# Mutating a minibinder against a hemerythrin domain-containing protein

The target is a hemerythrin domain-containing protein from Chloracidobacterium sp.

Target sequence: MKNIIELLDLHSDLESMFLTHQRALLRFEFPKALELLNDYERCLLVHMQDEENILIPIYEQQAVVERGGNARLLLDDHKRMCNILELFKEQIELLTTDDEPDTRLLMLLDREAFYKRLCTHHDMREQQYLYPKLDAILSDEEKAALLGRITTDFEIEAT

Starting binder: RRRRMTLAELIAEVERTLDFIRIGREMRADLDEDDDDDDSPAFDAMIEDNIENLPETIRDFFR

In silico complex, binder last:
């Protein structure tokens, strides 16, 4: 990995993990769906932590404030994503004890569609502002050092 | 028969619904930063769907 923009590949990996969680929901495998959501959240938190601790501080020091590229918006997105995932866990726990879960599942899936739209807007903000700006201002040596500190391979499926 | 929701369970569901309404409104307001107004109807619909999940007697306070 040579350029910061290549971190978009991690977004595809996270999206695939979230879809795997959703497939378990559609099969009514609610304890498994919760386990898969926890796996997704763990990987997401590592990715957001790398962005917040490594990338965003550099971006803030160097950023010309552009519409849609404010670092506050990036941080607000991360906080909203974390909050929503905790709400999903609560709803899935209720599904595990629900004798007729159809209504609760449909409501959860509508809310997960909303979450995925939040993720799309957030990913677009990083793709349009954060990553290209960093690629433009950092030397090849600086990019290599930063990318070496970032987790770029998620461990999916432990025993 | 189906188990009734306790008061604590009802309060928790209302609190979750209010969180989705708040987050949806925050994101709706942030769309001006993105120059992408095509998503405004989708966020407005999501906010309204969560308002409709509130008890009927309090829905109008959130509109």
């Amino acid at each position: 990995m040579k350029n910061i923009i290549e971190l978009l590949d991690l977004h595809s990996d996270l999206e695939s993990m979230f879809l795997t969680h959703q497939r378990a929901l559609l099969r009514f495998e609610f304890p498994k769906a919760l386990e898969l959501l926890n796996d997704y959240e763990r990987c997401l938190l590592v990715h957001m932590q790398d962005e917040e601790n490594i990338l965003i501080p550099i971006y803030e020091q160097q950023a010309v404030v552009e519409r849609g590229g404010n670092a506050r918006l990036l941080l607000d997105d991360h906080k909203r994503m974390c909050n929503i995932l905790e709400l999903f866990k609560e709803q899935i726990e209720l599904l595990t004890t629900d004798d007729e879960p159809d209504t609760r599942l449909l409501m959860l899936l509508d809310r997960e569609a909303f979450y995925k739209r939040l993720c799309t807007h957030h990913d677009m903000r990083e793709q349009q502002y954060l990553y290209p700006k960093l690629d433009a201002i950092l030397s090849d040596e600086e990019k290599a050092a930063l990318l070496g500190r970032i987790t770029t391979d998620f461990e999916i499926e432990a025993t | 028969r189906r188990r009734r929701m306790t008061l604590a369970e009802l309060i928790a569901e209302v609190e979750r619904t209010l969180d989705f309404i708040r987050i949806g409104r925050e994101m709706r307001a942030d769309l001006d930063e993105d120059d992408d107004d095509d998503d405004s109807p989708a966020f407005d619909a999501m906010i309204e769907d969560n308002i409709e999940n509130l008890p009927e007697t309090i829905r109008d306070f959130f509109r």

All structures and binding outcomes here come from computation rather than measurement.

## R16Y and A42I

There is reason to expect that R16Y with A42I weakens binding compared with the starting design, our first incumbent. In the binder's first helix, Y16 keeps the arginine's contacts with target L87 and Q91 and adds R111, but cannot form its salt bridge to E90. In the second helix, I42 rests against target R117 as alanine did. The lost bridge is a plausible cause, though neither mutation is tested alone.

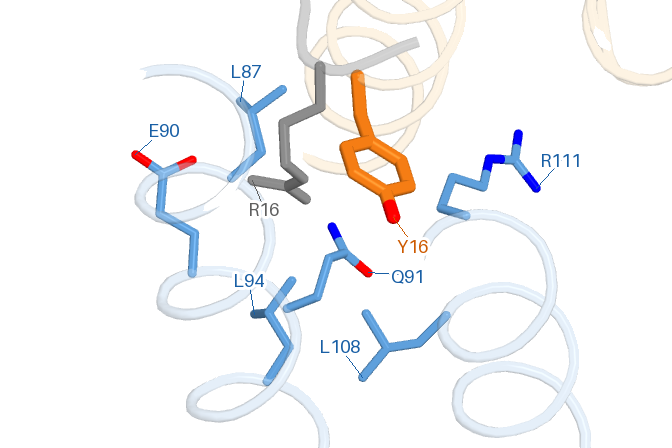
R16Y near target L87, E90, Q91 and R111, with the old side chain gray, the new one orange and target residues blue. Dashes in these pictures mark polar contacts in a single prediction; the text counts only contacts that most of the models share.

## E13R

The E13R change sharply decreases the binder's predicted affinity. E13, in the first helix, forms a salt bridge with target R111, whereas R13 finds no lasting partner. The reversal probably replaces attraction with repulsion from the target's arginines.

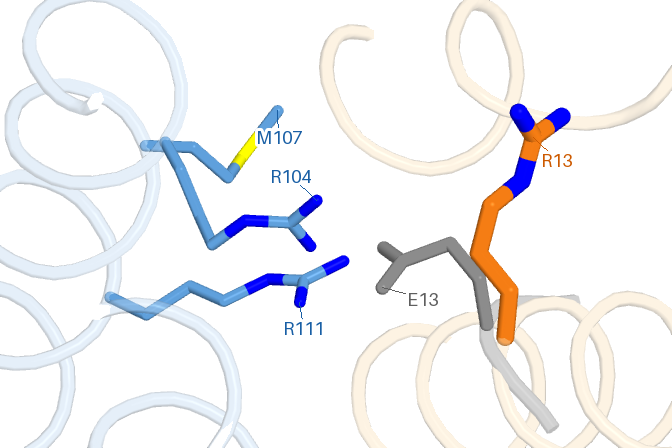
E13R with target R104, M107 and R111.

## E13W

For E13W, predicted affinity falls far below the incumbent's. The tryptophan lies against target Q91, R104 and M107, but the bridge to R111 is gone. Added contact surface apparently cannot replace the negative charge here.

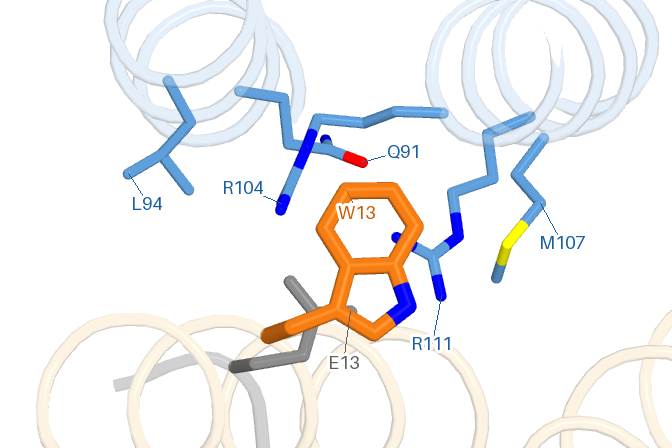
E13W with target Q91, R104, M107 and R111.

## D49R

D49R probably leaves the binder holding the target more tightly. The short D49, in the second helix, has no persistent target contact, while R49 lies against target D110 and forms a salt bridge with it. Binder D19 also gains contact with target L87. Longer reach, opposite charge or both could be helping. This variant becomes the incumbent.

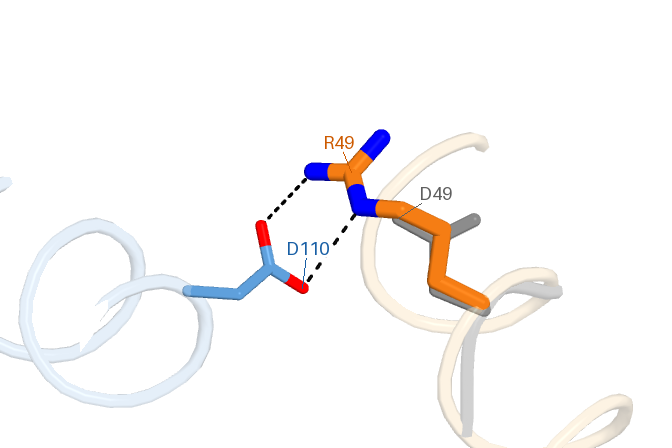
D49R with target D110.

## D36E

With D36E, the binder is predicted to bind about as well as before. D36, in the loop between the helices, only grazes target H121, and E36 makes no lasting contact, so little seems at stake. The incumbent stays.

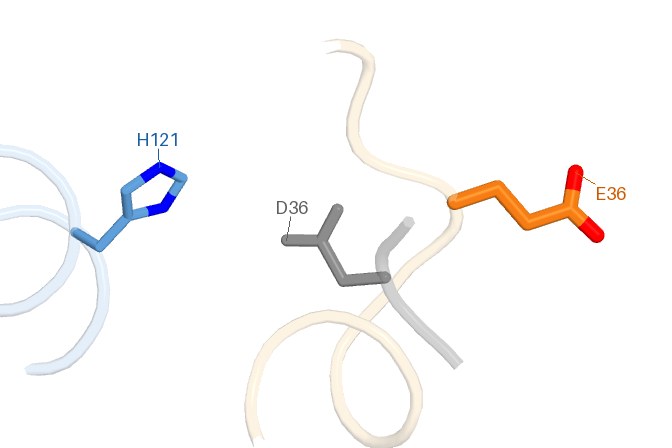
D36E with target H121.

## T17Y and N50E

We can expect T17Y with N50E to weaken binding. Binder T17 and N50, one on each helix, both hydrogen-bond to target R111. Y17 instead leans on target M107 and R111, and E50 forms a salt bridge with R111, while binder E13 switches from R111 to R104. A new salt bridge can thus come at the expense of an existing one. Disturbing this network may explain the decline, but the two mutations cannot be judged separately.

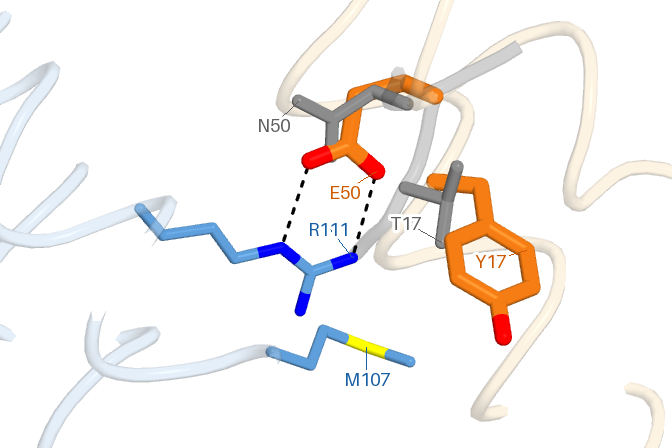
T17Y and N50E with target M107 and R111.

## R3H and N50G

Together, R3H and N50G decrease the computed affinity. H3, in the binder's N-terminal loop, removes a positive charge near target R104 and makes no stable contact. G50 gives up the hydrogen bond to target R111, and glycine also tends to destabilize helices. Either effect could contribute, although R3H may share responsibility.

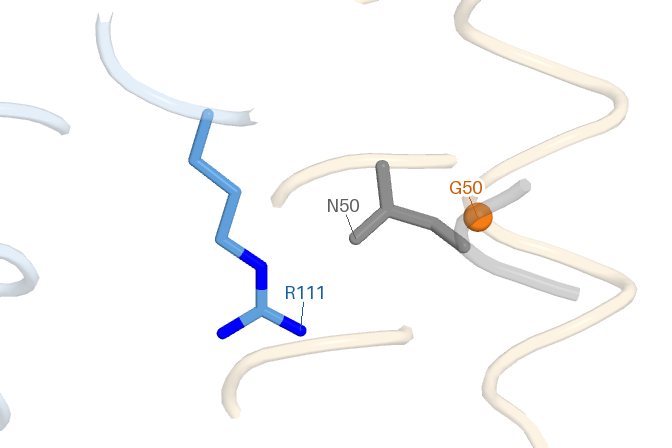
N50G with target R111.

## R16H and D36K

Predicted affinity for R16H with D36K declines from the incumbent's. H16 still touches target E90 and Q91, but loses L87 and trades the E90 salt bridge for a hydrogen bond. In the loop, K36 swaps a glancing contact with target H121 for a hydrogen bond to Q128. Both replacements of R16 lose the bridge, which suggests it matters, though each comes with a second mutation.

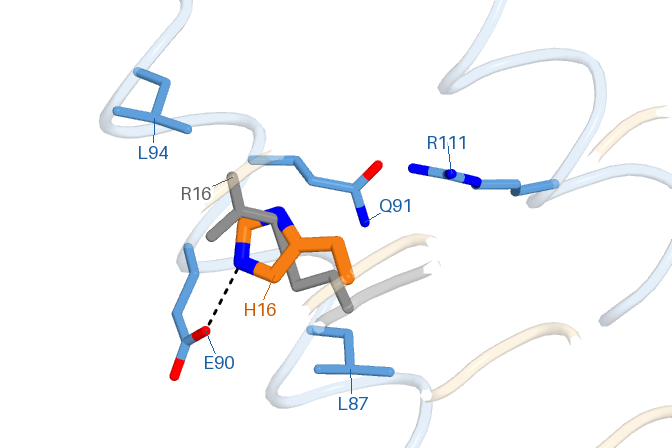
R16H with target L87, E90, Q91 and R111.

## E13M

E13M probably leaves the binder holding the target much less tightly. In the incumbent, E13 touches target M107 and pairs with R111, whereas M13 merely brushes M107. Methionine is roughly as long as glutamate but uncharged, which again points to the charge as the useful feature.

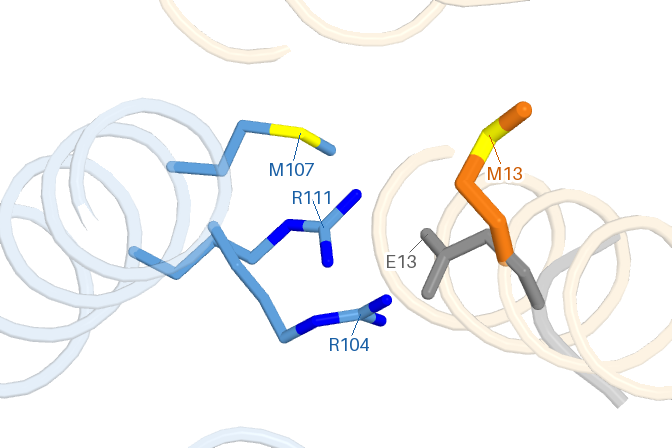
E13M with target R104, M107 and R111.

## D30R

With D30R, the binder is predicted to bind better. Late in the first helix, D30 pairs with target R80 but sits near the like-charged D76. R30 keeps the contact with target L73 and pairs with D77 instead. Facing the target's acidic pair with a positive charge may be the benefit. The contacts do not settle it, since R30 is near target R80 and R125, and binder D35 loses its bridge to target R67. This variant becomes the incumbent.

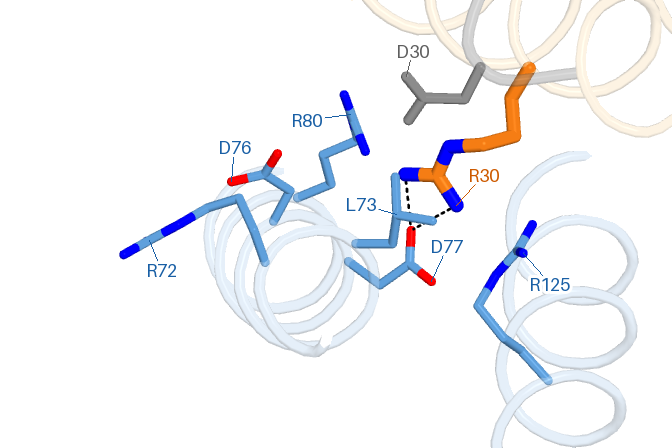
D30R with target L73, D76, D77, R80 and R125.

## F20Q and F43L

There is reason to expect far weaker binding from F20Q with F43L. In the incumbent, F20 on the first helix nestles among target I84, L87, F88, R111 and F114, while F43 on the second meets F114, R117 and H121. The variant cannot be placed reliably on the target, so its contacts are unknown. Replacing these rings with a polar and a smaller side chain likely undermines the hydrophobic center of the interface, though the share of each is unclear.

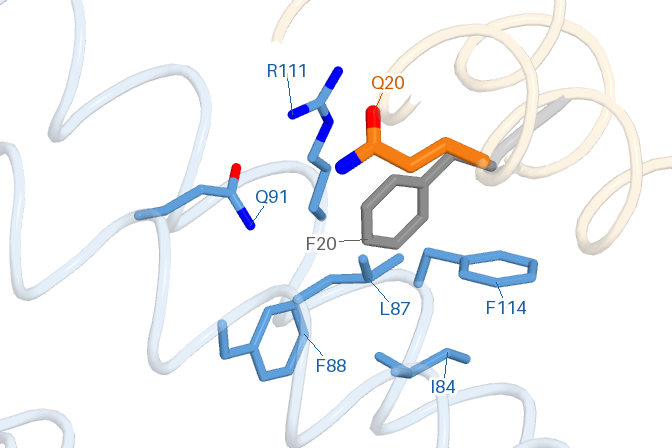
F20Q, with the variant laid onto the earlier design's pose, among target I84, L87, F88, R111 and F114.

## E13R with R30 and R49 present

Made on the current incumbent, E13R decreases predicted affinity, though less steeply than on the starting design. Once more the bridge to target R111 disappears and R13 finds no substitute. The preference for glutamate seems to persist despite changes elsewhere.

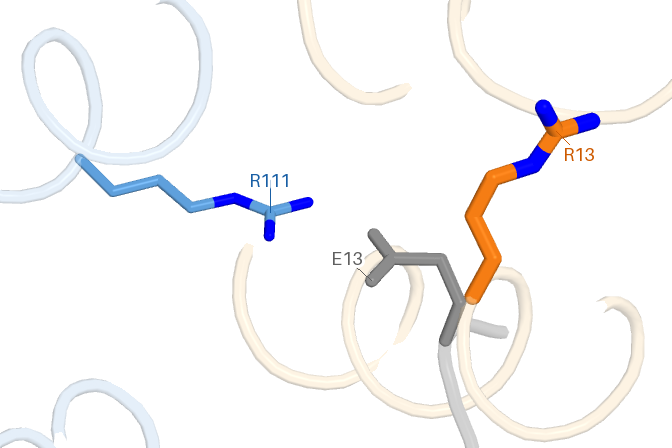
E13R with target R111.

## D39R

For D39R, predicted affinity drops far below the incumbent's. At the start of the second helix, D39 forms a salt bridge with target R117 and both contacts and hydrogen-bonds to H121. R39 only skims H121. Unlike position 30, this site has no acidic partner among its contacts, so the reversal probably just sacrifices well-matched interactions.

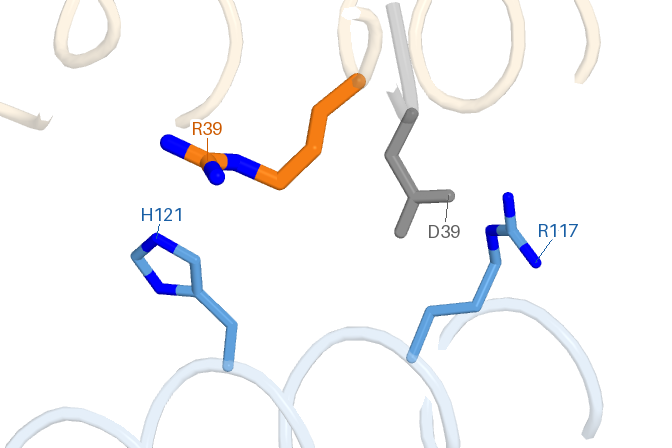
D39R with target R117 and H121.

## I23M

I23M probably leaves the binder holding the target just as tightly. In the first helix, M23 retains isoleucine's contacts with target I84 and F114 and adds R80, while binder M27 gains F114. Either hydrophobic side chain appears adequate, and extra contacts need not mean extra affinity. The incumbent keeps I23.

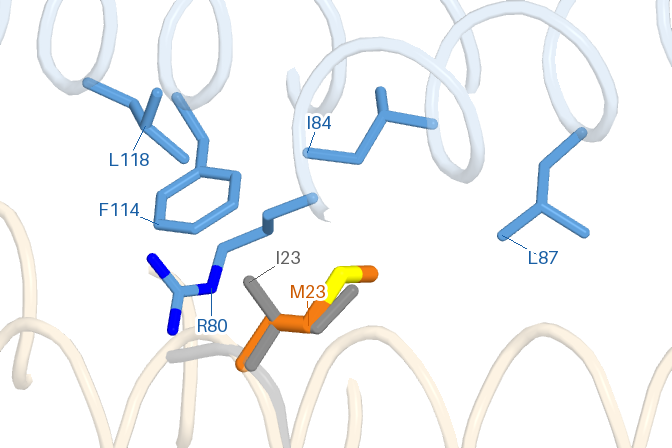
I23M with target R80, I84 and F114.

## R49E

With R49E, the binder is expected to bind about as well as before. E49 loses the salt bridge and puts a like charge near target D110, yet still lies against that residue and also reaches M107. This informs our reading of D49R: a side chain long enough to reach the surface may matter more than its charge. The incumbent keeps R49.

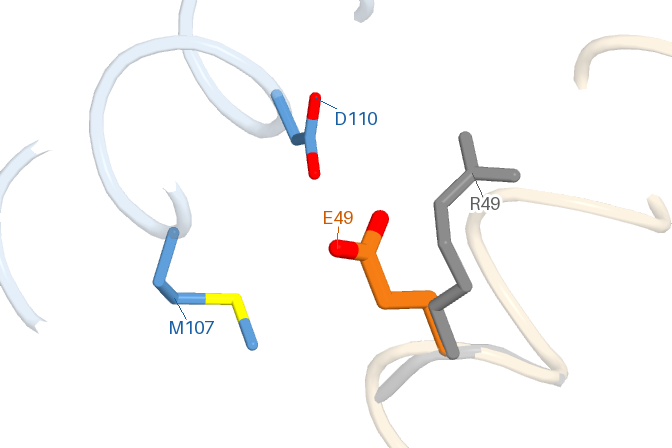
R49E with target M107 and D110.

## R1G and M46F

Together, R1G and M46F increase the predicted affinity. At the binder's N-terminus, R1 grazes target E100, and G1 just as lightly touches D98 and R104. In the second helix, M46 contacts only target F114, whereas F46 also spreads over D110 and R111. Binder D35 regains its bridge to target R67, and binder L31 loses contact with target H121. Broader packing by the ring is a plausible explanation, but no variant isolates it. This variant becomes the incumbent.

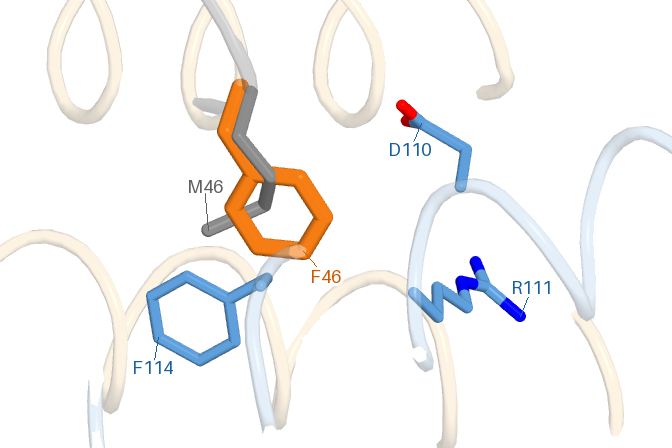
M46F with target D110, R111 and F114.

## What this target wants from a binder

The best design carries R1G, D30R, M46F and D49R. It is predicted to bind far better than the starting design, with a confidently modelled interface.

Final binder: GRRRMTLAELIAEVERTLDFIRIGREMRARLDEDDDDDDSPAFDAFIERNIENLPETIRDFFR

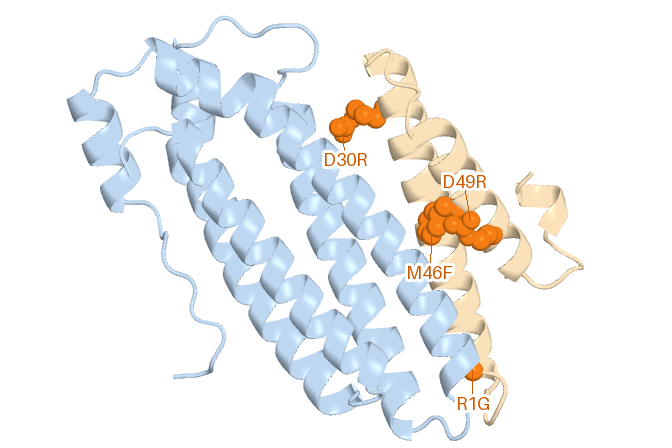
The final complex, with the target pale blue, the binder pale orange and side chains that differ from the start as orange spheres.

The predictions favor a hydrophobic center facing target I84, L87, F88 and F114. Binder F20 and F43 supply it, along with isoleucine or methionine at 23. F46 extends it, although its apparent benefit is seen only alongside R1G.

Around that center, they favor acidic side chains opposite the target's arginines, most clearly binder E13 against R111 and D39 against R117 and H121. Binder R16 pairing with target E90, and binder T17 and N50 hydrogen-bonding to target R111, look worth keeping, on the weaker evidence of double mutations. Position 30 favors arginine, which reaches target D77. Position 49 favors a long side chain near target D110, with arginine and glutamate performing similarly, while loop position 36 accepts either acid.

The predictions argue against removing the charge at 13, reversing it at 13 or 39, and replacing F20 and F43 together with smaller side chains. Added bulk does not appear to compensate for losing a well-placed charge.